Student: A tyrosine stands on one helix of the site on our target, a Tsi6 domain-containing protein from Bacteroidota. The target sequence is MNYKEVNTKKEYNNLLNELSIESKILAVKYPEISIYKSIYNQIGDIQSMIHNNIKLSENDIYKKYSIGAIAVKNFDCEKDIFGRKLQDLFGALFEYWNMPES

The starting minibinder is MSEEEAEERVREVAEEALELAEELRELIDEELYDDIDALLRKIIEYPKVDRFPTWRAHVGQVIFRLREMDDFNDDLQELVDILEELVEAQS

The two are predicted to dock like this:
């Protein structure tokens, strides 16, 4: 599966969909590893926020989402594309509303 | 400033921040310290310009979490100041 950098809202939402599927598969396969369910739930929350056109402040994003910290701590993101995607998903969220549609 | 100079600056500031965080370890919530340590070590290893937009968000979150600590103090403000310098190193 190829990873692409996120520069548009369409690309961001595609990344969300990819990570939702991947994290669900991992949460089912490894139910004893709680971070996969946490990642899955946070991705769903981001999707809901976007769908409902809710623009959180930077501080509210910092408070609400731990997926960036989870990615940095638990994955070798230079070798693990899933971890790299999570880092980029968190980082790009702060720019989502300013991104072009496509 | 060249990309190489900017990357060296980022590495140097991240190393300074890591050293100070270690000195202040007993003042920092354990989970937050672990997150700071992990983040700074990854920035030191990979200080590339193309990673900085992502690093900026991650460093910003650490700064926010430090300031939210109940016992935040002047020593921890010194760490925040270096982390803010890290955010500015690429701009």
């Amino acid at each position: 599966m190829n990873y692409k950098e996120v520069n548009t809202k369409k690309e961001y939402n595609n990344l969300l969909n990819e990570l939702s599927i991947e994290s669900k598969i991992l949460a089912v396969k490894y139910p004893e590893i709680s971070i996969y369910k946490s990642i899955y739930n946070q991705i769903g929350d981001i999707q809901s926020m976007i769908h409902n056109n809710i623009k959180l402040s930077e501080n509210d994003i910092y408070k609400k989402y731990s997926i960036g910290a989870i990615a940095v701590k638990n994955f070798d993101c230079e070798k693990d594309i899933f971890g790299r995607k999570l880092q980029d998903l968190f980082g790009a969220l702060f720019e989502y509303w300013n991104m072009p549609e496509s | 400033m060249s990309e190489e100079e900017a990357e060296e600056r980022v590495r140097e500031v991240a190393e300074e921040a890591l050293e100070l965080a270690e000195e202040l370890r007993e003042l920092i919530d354990e989970e937050l310290y672990d997150d700071i340590d992990a983040l700074l070590r990854k920035i030191i290893e990979y200080p590339k310009v193309d990673r900085f937009p992502t690093w900026r968000a991650h460093v910003g979150q650490v700064i926010f979490r430090l300031r939210e600590m109940d016992d935040f103090n002047d020593d921890l403000q010194e760490l925040v100041d270096i982390l803010e310098e890290l955010v500015e190193a690429q701009s």

Tutor: That tyrosine is target Y62, which meets the binder's third helix. Every structure here is a prediction, and each verdict on binding is computed from those structures, not measured.

Student: What does the binder substitution L39->F do?

Tutor: L39, in helix 2, rests against target V72. With phenylalanine, predicted binding is reduced. The ring reaches the same valine, while binder K42 loses a hydrogen bond to target F75's backbone, so the bulk seems to add little.

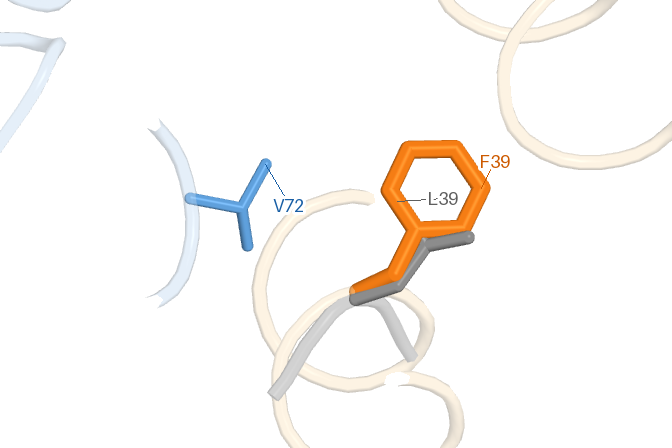
L39->F beside target V72, with the old side chain gray, the new one orange and target residues blue. Each close-up shows one of several predicted models, with close polar atoms joined by dashes; only those that persist from model to model count as bonds in the text.

Student: And R51->N together with P53->R?

Tutor: Loop residue R51 pairs with target E78 and hydrogen-bonds to Q87, but crowds the similarly charged R84. P53, in helix 3, has no lasting contact. This variant is predicted to bind better and becomes the current lead. N51 hydrogen-bonds to target R84, while R53 forms salt bridges with target E5, D88 and E95 and bonds to V6's backbone. Relieved repulsion and new charge pairing could both contribute.

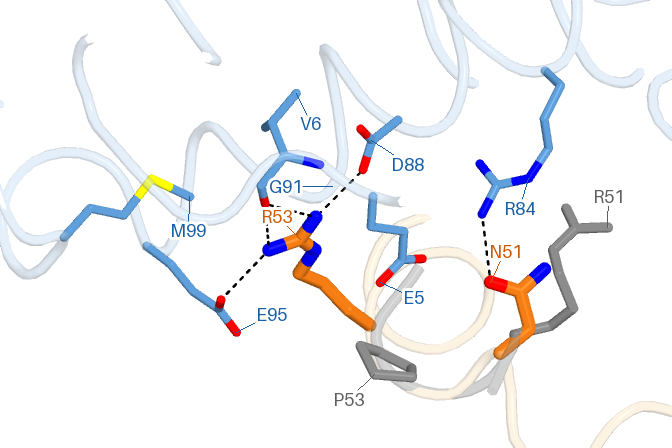
R51->N and P53->R near target E5, R84, D88 and E95.

Student: What about G60->W on that lead?

Tutor: G60, in helix 3, only grazes target Y62. Predicted binding is reduced. Tryptophan does lie against the tyrosine, but K42's bond to target F75 disappears; perhaps the large ring unsettles the fit.

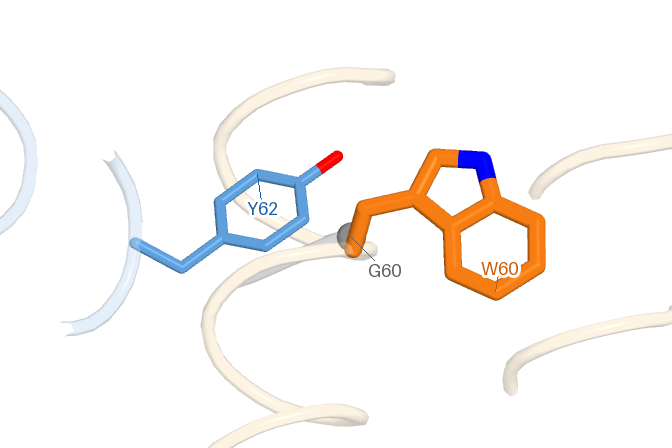
G60->W next to target Y62.

Student: Suppose we take R53->W?

Tutor: R53 holds the three target acids and lies along G91 and A92. The variant is predicted to bind worse. Tryptophan settles against target R84 instead, suggesting that an uncharged ring cannot replace those salt bridges.

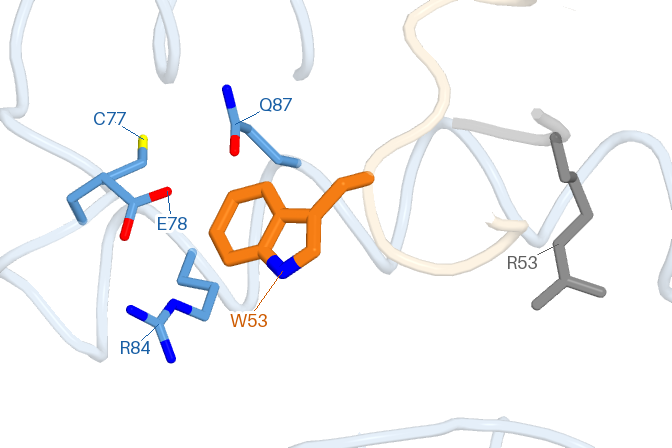
R53->W near target E78, R84 and Q87, with the old binder overlaid on the new pose.

Student: How do F64->L and R65->K fare together?

Tutor: In helix 3, F64 nestles against target N59, Y62 and K63, and R65 brushes target A69. Predicted binding is sharply reduced. Leucine keeps all three neighbours, lysine has no steady partner, and binder Q61 leaves target F90. Losing the ring may matter, but the substitutions cannot be separated.

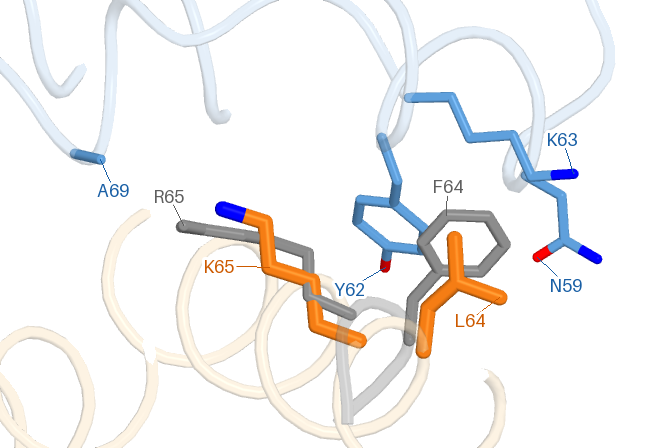
F64->L and R65->K with target N59, Y62, K63 and A69.

Student: And K48->Y with F64->T?

Tutor: Loop residue K48 hardly reaches target E78, while F64 has its three neighbours. The pair is predicted to bind much worse. Y48 finds no stable contact, and T64 retains only target Y62, probably being too short to cover the patch.

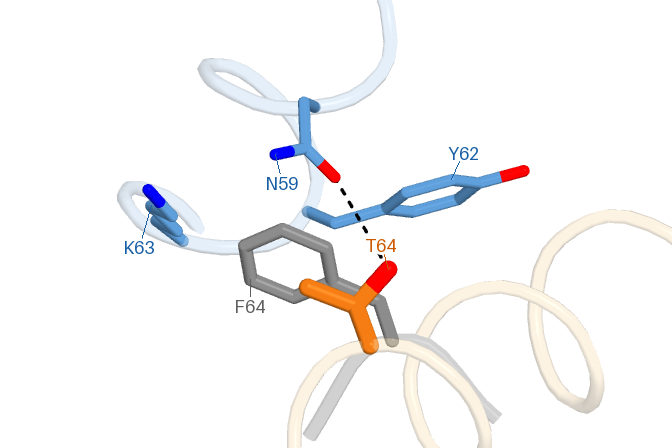
F64->T facing target N59, Y62 and K63.

Student: What happens with R65->M alone?

Tutor: R65 has just its faint touch on target A69. With methionine, predicted binding is reduced. The new side chain skims target Y62 and K42 loses its bond to target F75, but such marginal contacts offer no clear explanation.

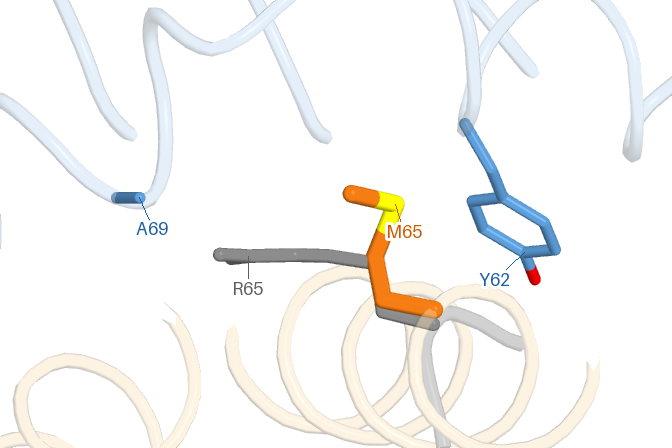
R65->M near target Y62 and A69.

Student: How about Y46->N plus T54->Q?

Tutor: Y46, in the loop, leans on target E78. T54, in helix 3, hydrogen-bonds to target E5 and touches Q87. This combination is predicted to bind worse. N46 adds a hydrogen bond to E78, but Q54 drops the one to E5, and binder H58 loses its own to Q87. The losses may outweigh the gain.

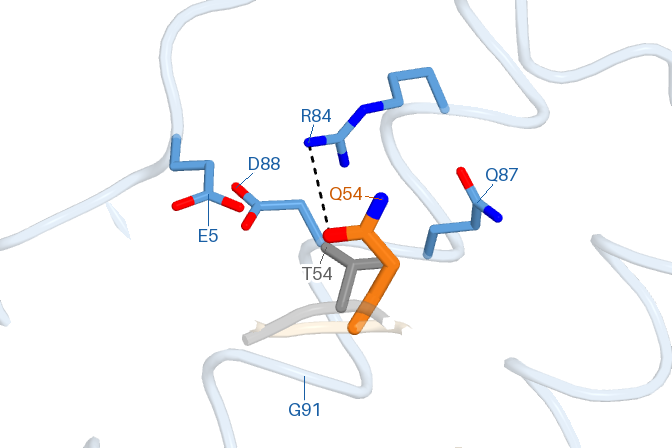
T54->Q among target E5, R84, Q87 and D88.

Student: What of L39->I with F64->L?

Tutor: L39 sits on target V72, and F64 on the patch around target Y62. Predicted binding is greatly reduced. Isoleucine scarcely reaches V72, and although L64 keeps its neighbours, Q61 again leaves target F90. That repetition casts suspicion on L64, though I39 may share the blame.

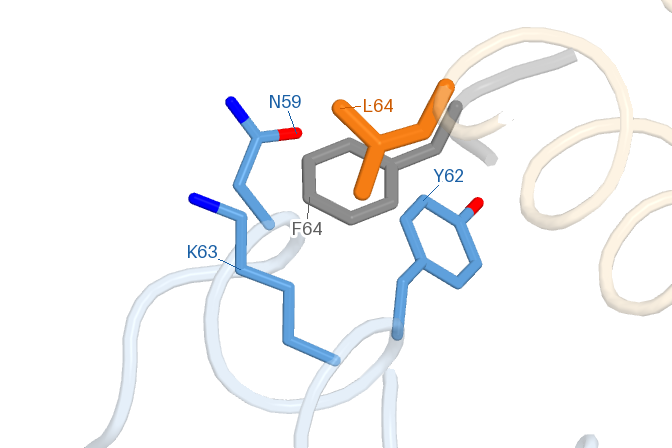
F64->L against target N59, Y62 and K63.

Student: And Y46->W by itself?

Tutor: The tyrosine's partner is target E78. Predicted binding is essentially unchanged, so the current lead stays. Tryptophan covers the same glutamate, apparently doing the same job.

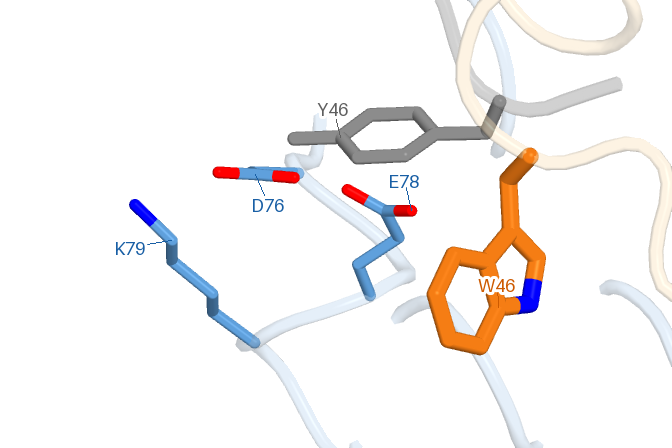
Y46->W beside target D76, E78 and K79.

Student: What if Y46->H comes with F64->Q?

Tutor: These rings rest on target E78 and the Y62 patch, respectively. The variant is predicted to bind far worse. H46 stays on E78, while Q64 keeps target N59 and Y62 but lets go of K63. A flexible amide may cover that surface poorly, though histidine's share is unknown.

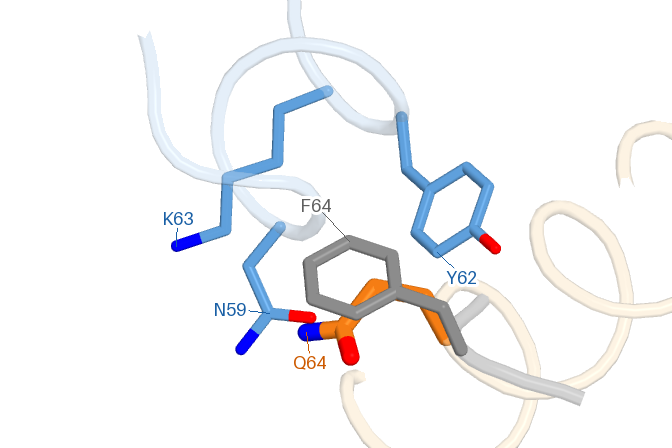
F64->Q with target N59, Y62 and K63.

Student: And R53->H alongside F64->Y?

Tutor: R53 bridges the target's acid cluster, and F64 lies on the Y62 patch. Here predicted binding is reduced. Y64 preserves all three contacts, whereas H53 keeps only target G91. Histidine, shorter and mostly neutral, looks the likelier cause.

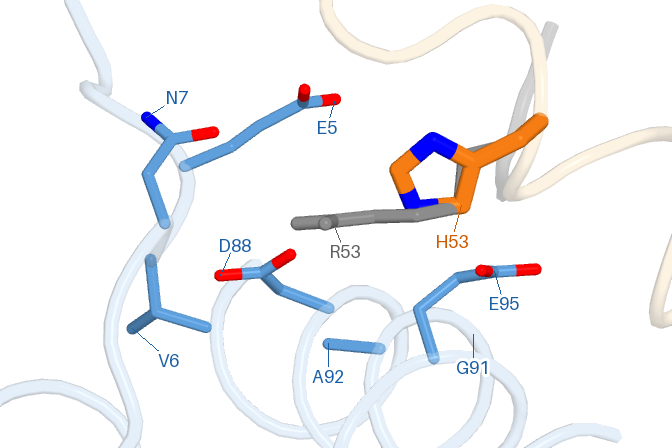
R53->H near target E5, D88, G91 and E95.

Student: What does Y46->K with R53->Y give?

Tutor: Y46 lies on target E78, and R53 has its three salt bridges. Predicted binding is heavily reduced. K46 gains a salt bridge to E78, but Y53 merely touches target E5. One new charge pair seemingly cannot offset losing the arginine's network, and removing the ring at 46 may cost something too.

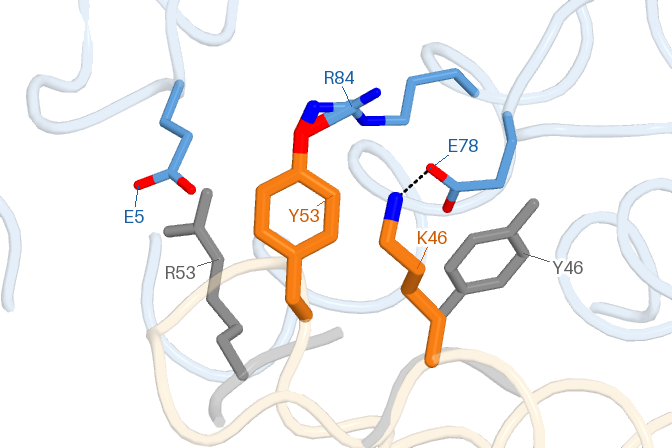
Y46->K and R53->Y near target E5, E78 and R84, with the old binder overlaid on the new pose.

Student: How does T54->E do?

Tutor: T54 bonds to target E5 and contacts Q87. With glutamate, the design is predicted to bind worse. E54 pairs with target R84 but brings its negative charge close to E5, which plausibly repels it.

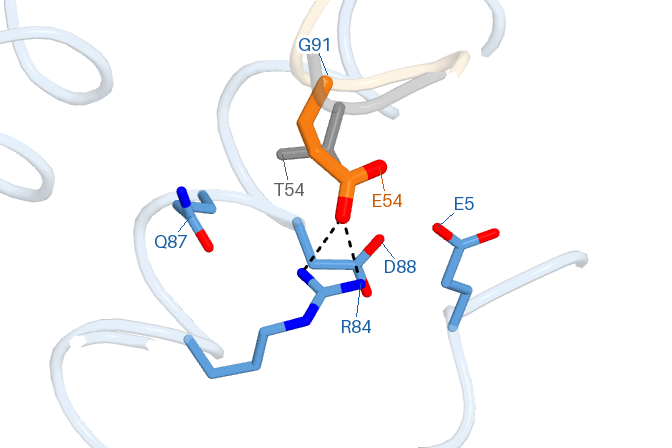
T54->E among target E5, R84, Q87 and D88.

Student: And F64->Y on its own?

Tutor: F64 meets target N59, Y62 and K63. Predicted binding is about the same, and the lead is kept. Tyrosine reproduces those contacts, so either ring seems to serve. This also points to H53 as the trouble in the earlier pair.

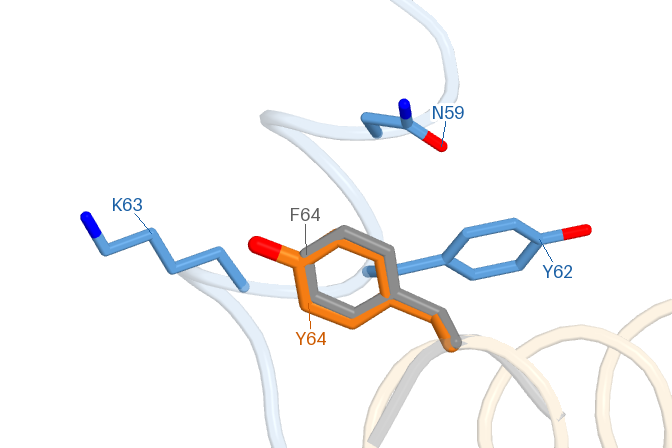
F64->Y against target N59, Y62 and K63.

Student: What about D35->P with Y46->L?

Tutor: D35, in helix 2, forms a salt bridge with target K73, and Y46 contacts target E78. Together these are predicted to bind much worse. Leucine still reaches E78, but proline loses the bridge and only brushes target A69. It could also distort the helix, although neither substitution is isolated.

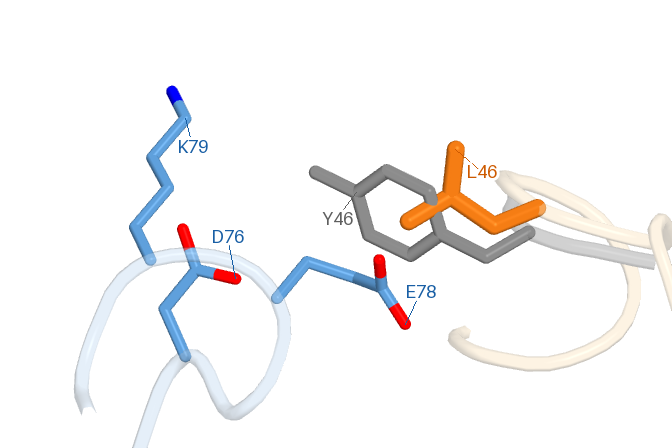
Y46->L beside target D76, E78 and K79.

Student: And T54->F?

Tutor: The threonine offers its hydrogen bond to target E5 and its contact with Q87. Predicted binding is improved, making this the current lead. Phenylalanine gives up that bond but spreads across target G68, V72, Q87 and F90, probably burying a largely nonpolar surface that threonine and the polar replacements do not fill. Binder K42's bond to target F75 vanishes here too, so its loss alone is unlikely to explain the earlier setbacks.

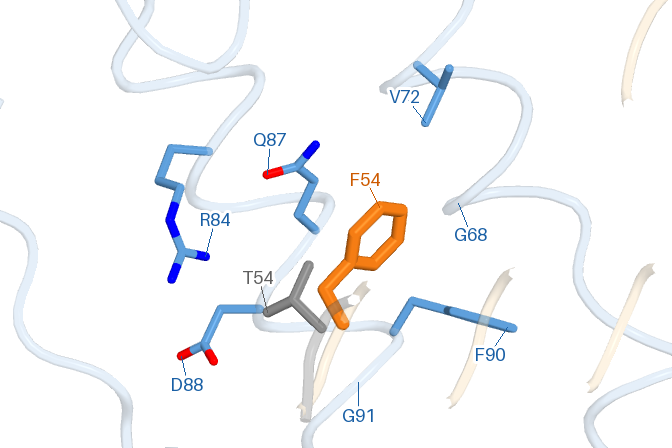
T54->F among target G68, V72, Q87 and F90.

Student: Which design comes out best overall?

Tutor: That one, carrying R51->N, P53->R and T54->F. It has a confidently modelled interface and is predicted to bind far better than the start. Its sequence is MSEEEAEERVREVAEEALELAEELRELIDEELYDDIDALLRKIIEYPKVDNFRFWRAHVGQVIFRLREMDDFNDDLQELVDILEELVEAQS

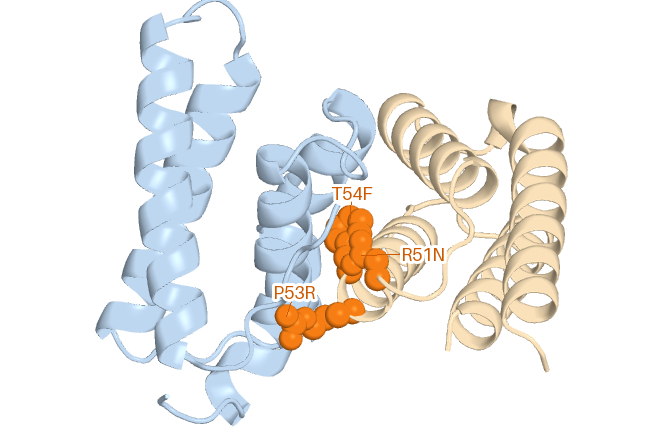
The final complex, with the target pale blue, the binder pale orange and side chains that differ from the start as orange spheres.

Student: So what does this target want from a binder?

Tutor: The predictions favor an interface carried by helix 3: arginine at 53 for target E5, D88 and E95, phenylalanine at 54 for the surface between target V72 and F90, and phenylalanine or tyrosine at 64 against target Y62. Between them, binder A57 and Q61 contact target F90, and Q61 also bonds to the target backbone.

Around that core, the favored design has a neutral hydrogen-bonding residue at 51 beside target R84, tyrosine at 46 on target E78, with tryptophan tolerated, and aspartates at 34 and 35 for target K73.

The predictions argue against replacing R53 with a ring, putting an acid at 54, adding bulky rings at 39 or 60, or swapping R65 for methionine. They also disfavor nonaromatic residues at 64 and proline at 35, though those appear only alongside other substitutions.